Engineer: The surface this nanobody covers on diaminopimelate epimerase from Bacillaceae spans strands, helices and loops, mixing hydrophobic and polar side chains.

The target: MPQILFKVQQVNRLENHHIPDTYEATVEVEIINRESGELMKQGTLPVQFNEHGSFPSISHIQQFVSDKKMQTKLLFDIRRYVRKLRPYLQPDEQ

The starting binder: QVQLVESGGGSVQAGGSLRLSCAASGSTVSSLAMAWFRQAPGKGREGVAVIDWSTSYADAVKGRFTISQDNAKNTLYLQMNSLKPEDTAMYYCAATKWFPGYAGRLYPEFYGYWGQGTQVTVSS

Analyst: All structures and binding changes here are computed predictions, not measurements. Numbering runs sequentially along each chain, without an antibody scheme. Each trial is compared with the best so far, the working design.

Engineer: In the binder's CDR3, K97 makes a backbone-to-backbone hydrogen bond with target I58. Does K97L do anything to binding?

Analyst: Yes, it greatly weakens predicted binding, and no reliable pose emerges. Leucine could make the same backbone bond, so that contact doesn't explain the loss.

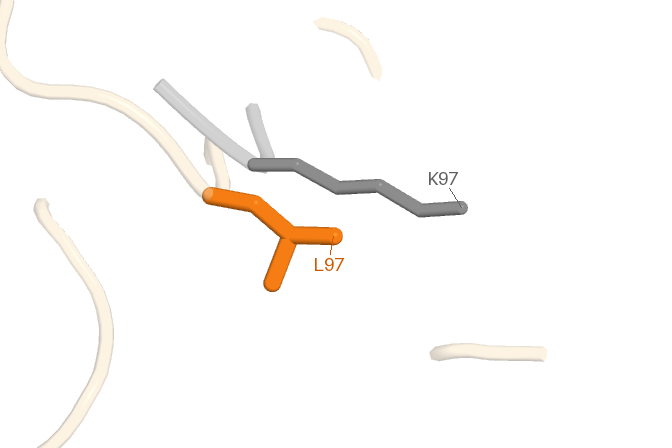
K97L, with the old side chain gray and the new one orange; target residues, blue in close-ups, are too distant to appear here. Here and below, any dashes link polar atoms that lie close in one sampled model; only those that persist from model to model count as bonds in the text.

Engineer: Binder F99 bonds to the backbone of target P56 and rests against P56, I58, L75, F76 and R79. Binder E109 has a backbone hydrogen bond with target H18. What is expected of F99V with E109R?

Analyst: Probably much diminished binding, with no dependable pose. Losing the ring or reversing the charge could be responsible.

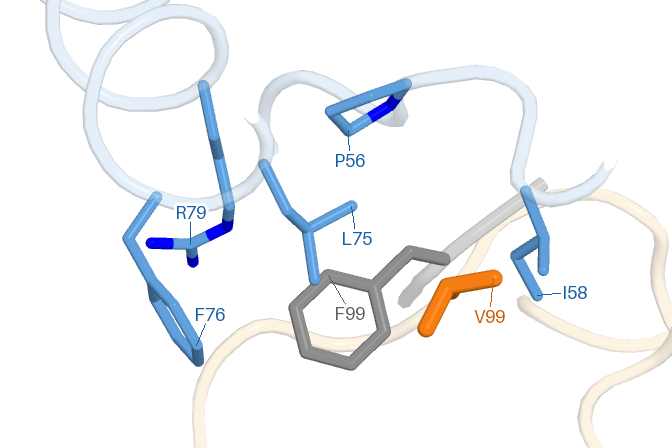
F99V, overlaid on the earlier pose, with target P56, I58, L75, F76 and R79.

Engineer: Binder W98, also in CDR3, lies across target P46, V47, Q48, F55, P56 and S57. Is W98V bad news?

Analyst: Yes, very bad news for predicted binding. The pose becomes uncertain, and valine is probably too small to cover this patch of mostly strand residues.

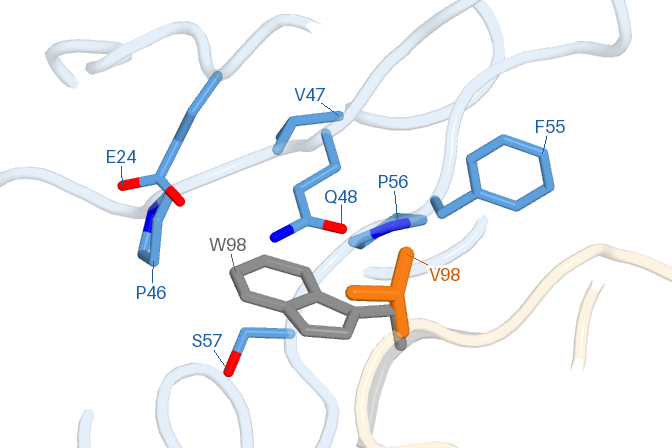
W98V, overlaid on the earlier pose, with target residues including P46, Q48, F55 and P56.

Engineer: Binder T96 grazes target I58, which binder F99 also touches. Would T96S with F99Y bind any differently?

Analyst: Yes, far more weakly in the prediction, with no trustworthy pose. Both mutations are conservative, removing a methyl and adding a hydroxyl, and this trial cannot separate them.

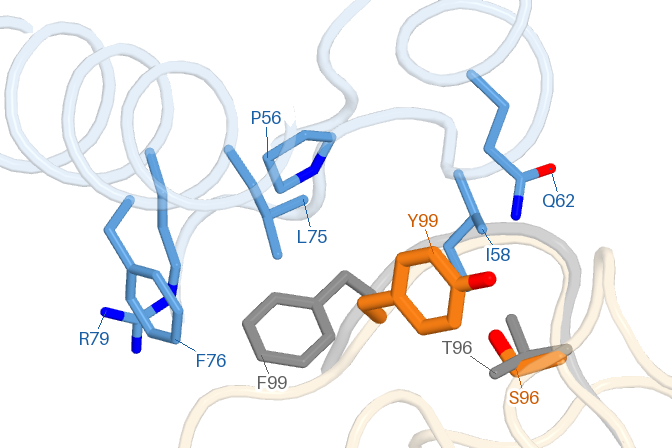
T96S and F99Y, overlaid on the earlier pose, with target P56, I58, Q62, L75, F76 and R79.

Engineer: Binder Y107, in CDR3, has no stable target contact. Say whether Y107R raises binding.

Analyst: It does, as modelled, and joins the working design. The arginine only brushes target H52, too little to explain the gain.

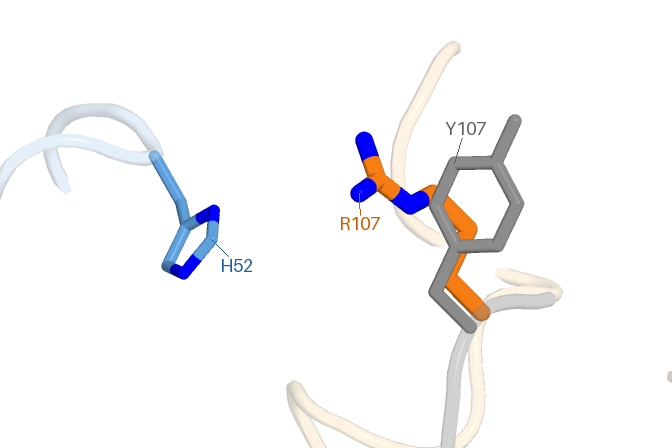
Y107R with target H52.

Engineer: Back to binder K97 and its backbone bond with target I58. After K97E, does binding go down?

Analyst: No, predicted binding goes up, and K97E is kept. The backbone bond is unchanged, so the benefit may be electrostatic or lie in the loop's shape.

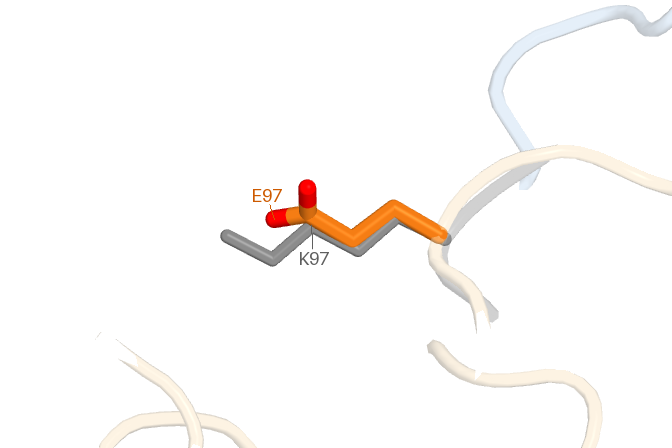
K97E, with no target residue near enough to draw.

Engineer: Binder W98 now covers target P46, Q48, F55, P56 and S57. Does W98N do anything to binding?

Analyst: Yes, it is predicted to weaken it. Asparagine hydrogen-bonds to the backbone of target F55 but leaves P46 and S57, and the bond with target H18 shifts from binder E109 to F110. The new polar contact apparently cannot replace the broad ring.

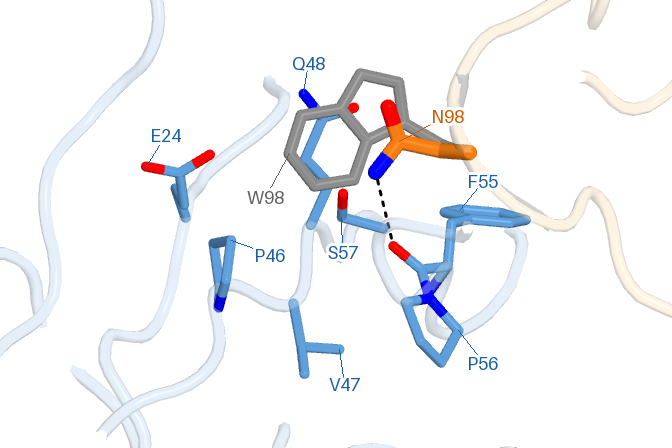
W98N with target residues including P46, Q48, F55 and S57.

Engineer: Binder S31, in CDR1, sits against target S59, while binder R107 skims target H52. What is expected of S31L with R107Q?

Analyst: Probably a large loss of binding, and the binder cannot be placed reliably. Leucine may crowd a tight spot, or the arginine's charge may be missed.

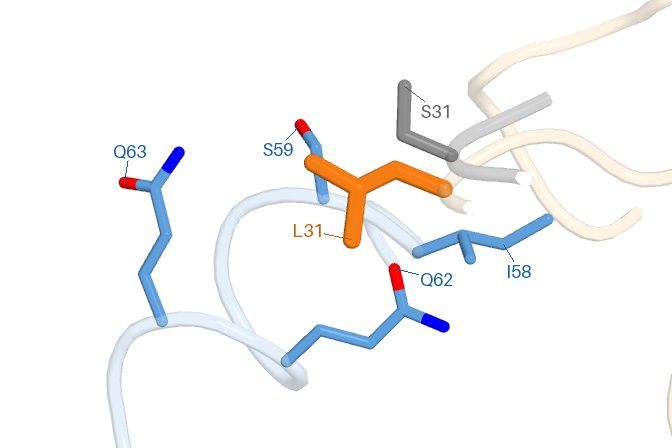
S31L with target I58, S59, Q62 and Q63.

Engineer: Binder E97 pairs its backbone with target I58. Is E97T bad news?

Analyst: Yes, computed binding falls sharply. The bond survives and binder W98 even regains target V47, so contacts don't account for it. Lost charge or threonine's branching might matter.

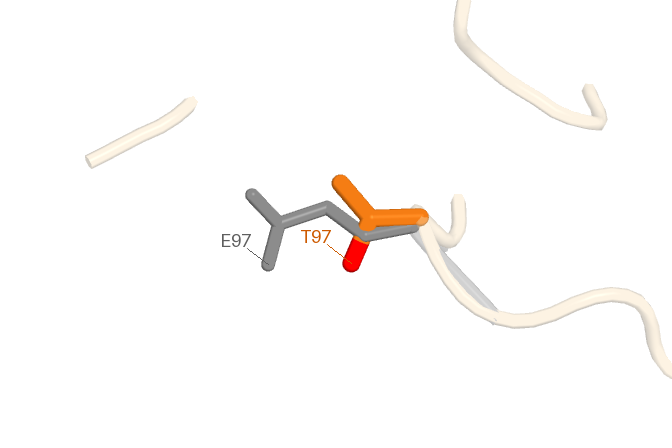
E97T, with no target residue near enough to draw.

Engineer: In CDR3, binder Y102 leans on target F76, and binder G104 has no lasting contact. Would Y102P with G104L bind any differently?

Analyst: Yes, more strongly by prediction, and both are carried forward. The leucine settles against target H52 and F55, while the proline lightly touches target F76 and R79. Added hydrophobic burial or a stiffer loop could help, but neither mutation is tested alone.

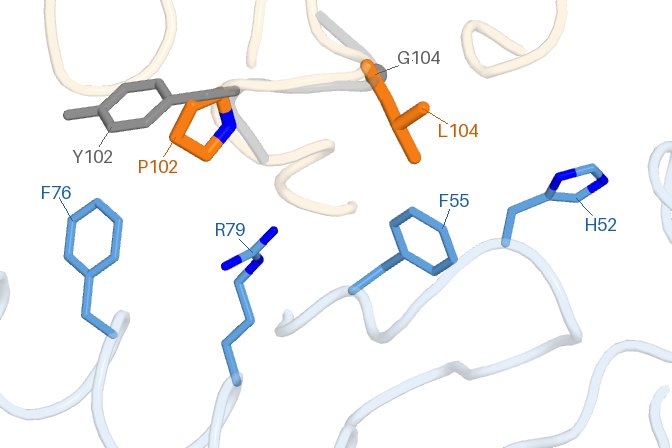
Y102P and G104L with target H52, F55, F76 and R79.

Engineer: Binder W98 still covers its strand patch, and binder L106 has no consistent contact. Say whether W98N with L106Y raises binding.

Analyst: It doesn't; predicted binding is about flat, and neither is kept. Asparagine again bonds to the backbone of target F55, and the tyrosine finds no steady partner. Binder F110 gains a bond with target H18, while binder F99 stops packing against target P56. Gains and losses may cancel.

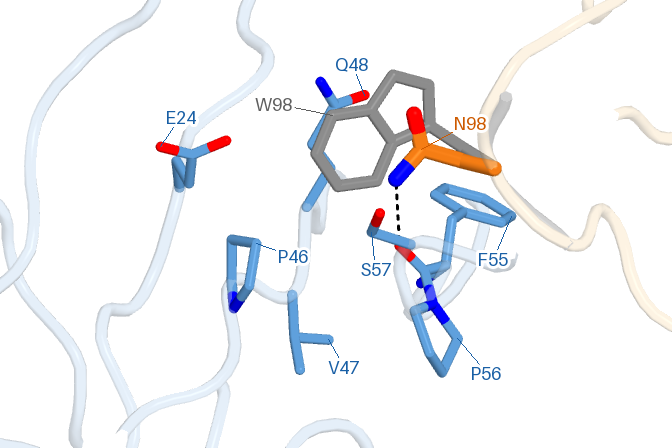
W98N with target residues including Q48, F55 and P56.

Engineer: Binder E97 bonds with target I58, and binder F99 fills the patch around target I58, L75 and F76. After E97N with F99D, does binding go down?

Analyst: Yes, it is predicted to. The asparagine adds hydrogen bonds to target S57 and S59, and the aspartate forms a salt bridge with target R79. But position 99 loses packing against target P56 and F76, and binder W53 loses its hydrogen bond to target T72. The polar gains may not repay the lost hydrophobic burial.

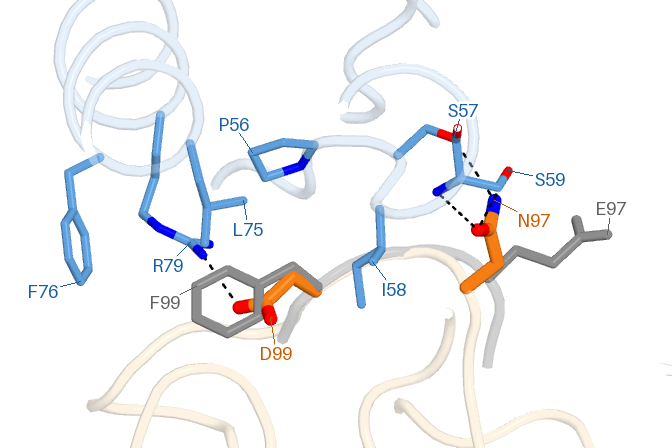
E97N and F99D with target P56, S57, I58, S59, L75, F76 and R79.

Engineer: Binder W98 touches target P46, Q48, F55, P56 and S57. Does W98L do anything to binding?

Analyst: Yes, it weakens modelled binding severely. Leucine reaches only target Q48 and F55, and binder S31 leaves target S59. Being hydrophobic seems insufficient without tryptophan's breadth.

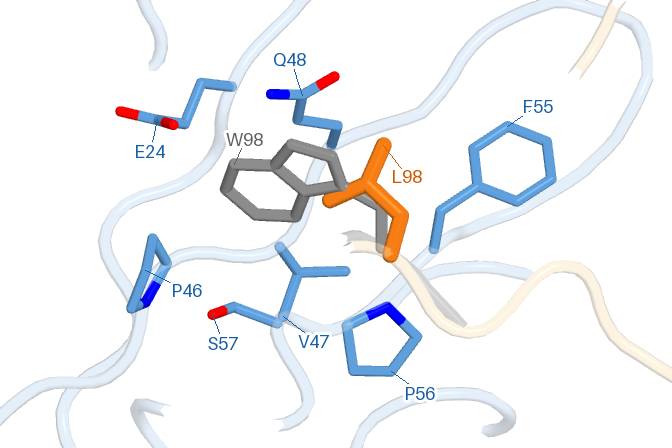
W98L with target residues including P46, Q48, F55 and P56.

Engineer: With binder W98 on that same patch, what is expected of W98N alone in the current working design?

Analyst: Probably diminished binding. Asparagine touches target Q48 and F55 and bonds to the latter's backbone, which may be why it costs less than leucine. Binder F99 again loses packing against target P56. The comparison suggests that L106Y offset this cost earlier, despite having no steady contact.

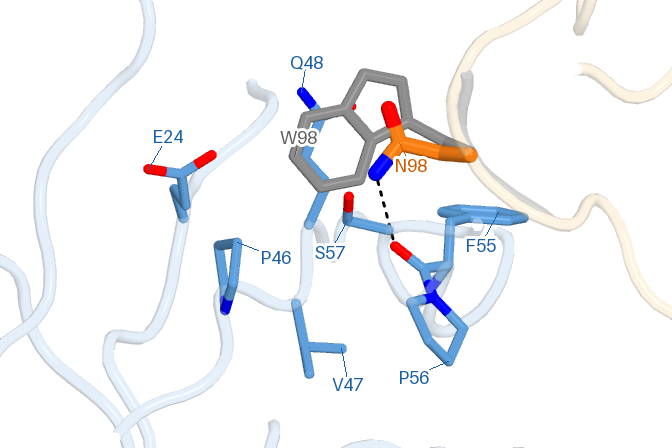
W98N with target residues including P46, Q48, F55 and P56.

Engineer: Binder F99 contacts target P56, I58, L75, F76 and R79. Is F99Y alone bad news?

Analyst: No, neither good nor bad in the prediction, so F99 stays. Tyrosine keeps the same contacts, suggesting the ring is what matters. That casts suspicion on T96S in the earlier pair, although the working design has changed since.

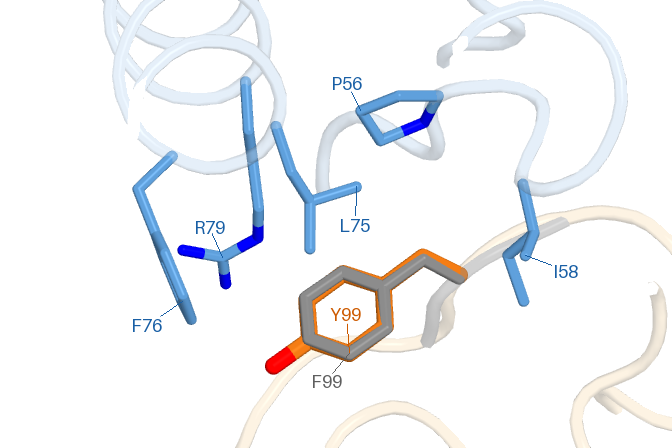
F99Y with target P56, I58, L75, F76 and R79.

Engineer: Binder G101, in CDR3, just reaches target R79. Would G101D bind any differently?

Analyst: Yes, more weakly, as computed. Aspartate meets target G53, bonds to the backbone of target S54 and forms a salt bridge with target R83. Other contacts appear too, but binder W53 loses target Q71 and its bond to T72, and binder S31 trades target S59 for Q62. Replacing a flexible glycine may shift how the whole binder sits.

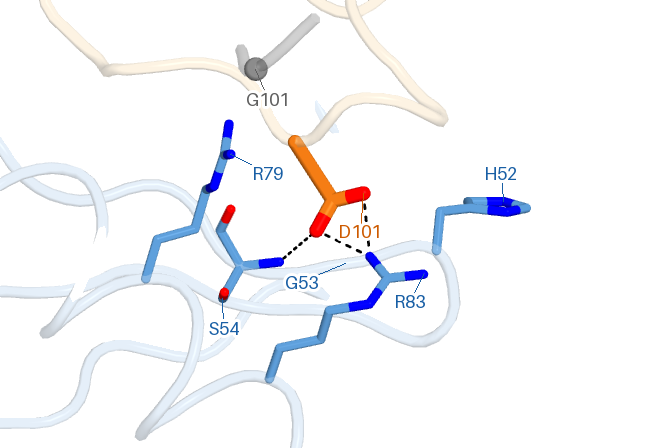
G101D with target H52, G53, S54, R79 and R83.

Engineer: Which design comes out best?

Analyst: The one carrying K97E, Y102P, G104L and Y107R. It has a confidently modelled interface and is predicted to bind far better than the start.

Its sequence: QVQLVESGGGSVQAGGSLRLSCAASGSTVSSLAMAWFRQAPGKGREGVAVIDWSTSYADAVKGRFTISQDNAKNTLYLQMNSLKPEDTAMYYCAATEWFPGPALRLRPEFYGYWGQGTQVTVSS

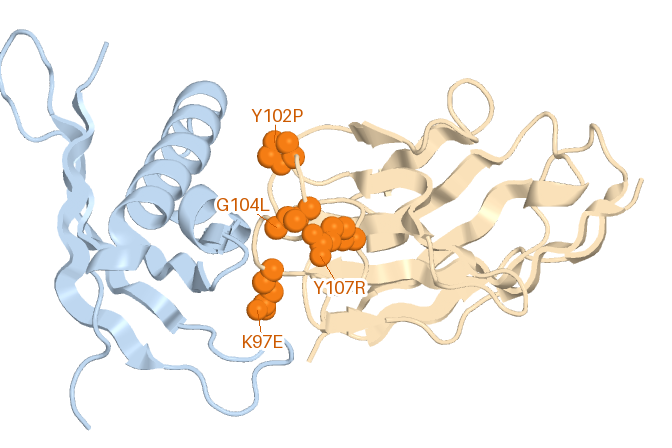
The final complex, with the target pale blue, the binder pale orange and the changed side chains as orange spheres.

Engineer: What does this target want from a binder?

Analyst: The predictions favor aromatic anchors in CDR3: tryptophan at 98 over the target's strands, and phenylalanine or tyrosine at 99 against its helical residues. Backbone bonds to target P56 and I58 hold that stretch in place. Binder W53 in CDR2 covers target I58, Q71, T72 and L75, and binder F110 covers target I19, H52 and F55, though neither is varied.

Elsewhere in the binder, they favor glutamate at 97, glycine at 101, arginine at 107, and proline at 102 together with leucine at 104. They argue against leucine or threonine at 97, against shrinking the aromatic anchors, and against adding polar contacts at the expense of existing packing.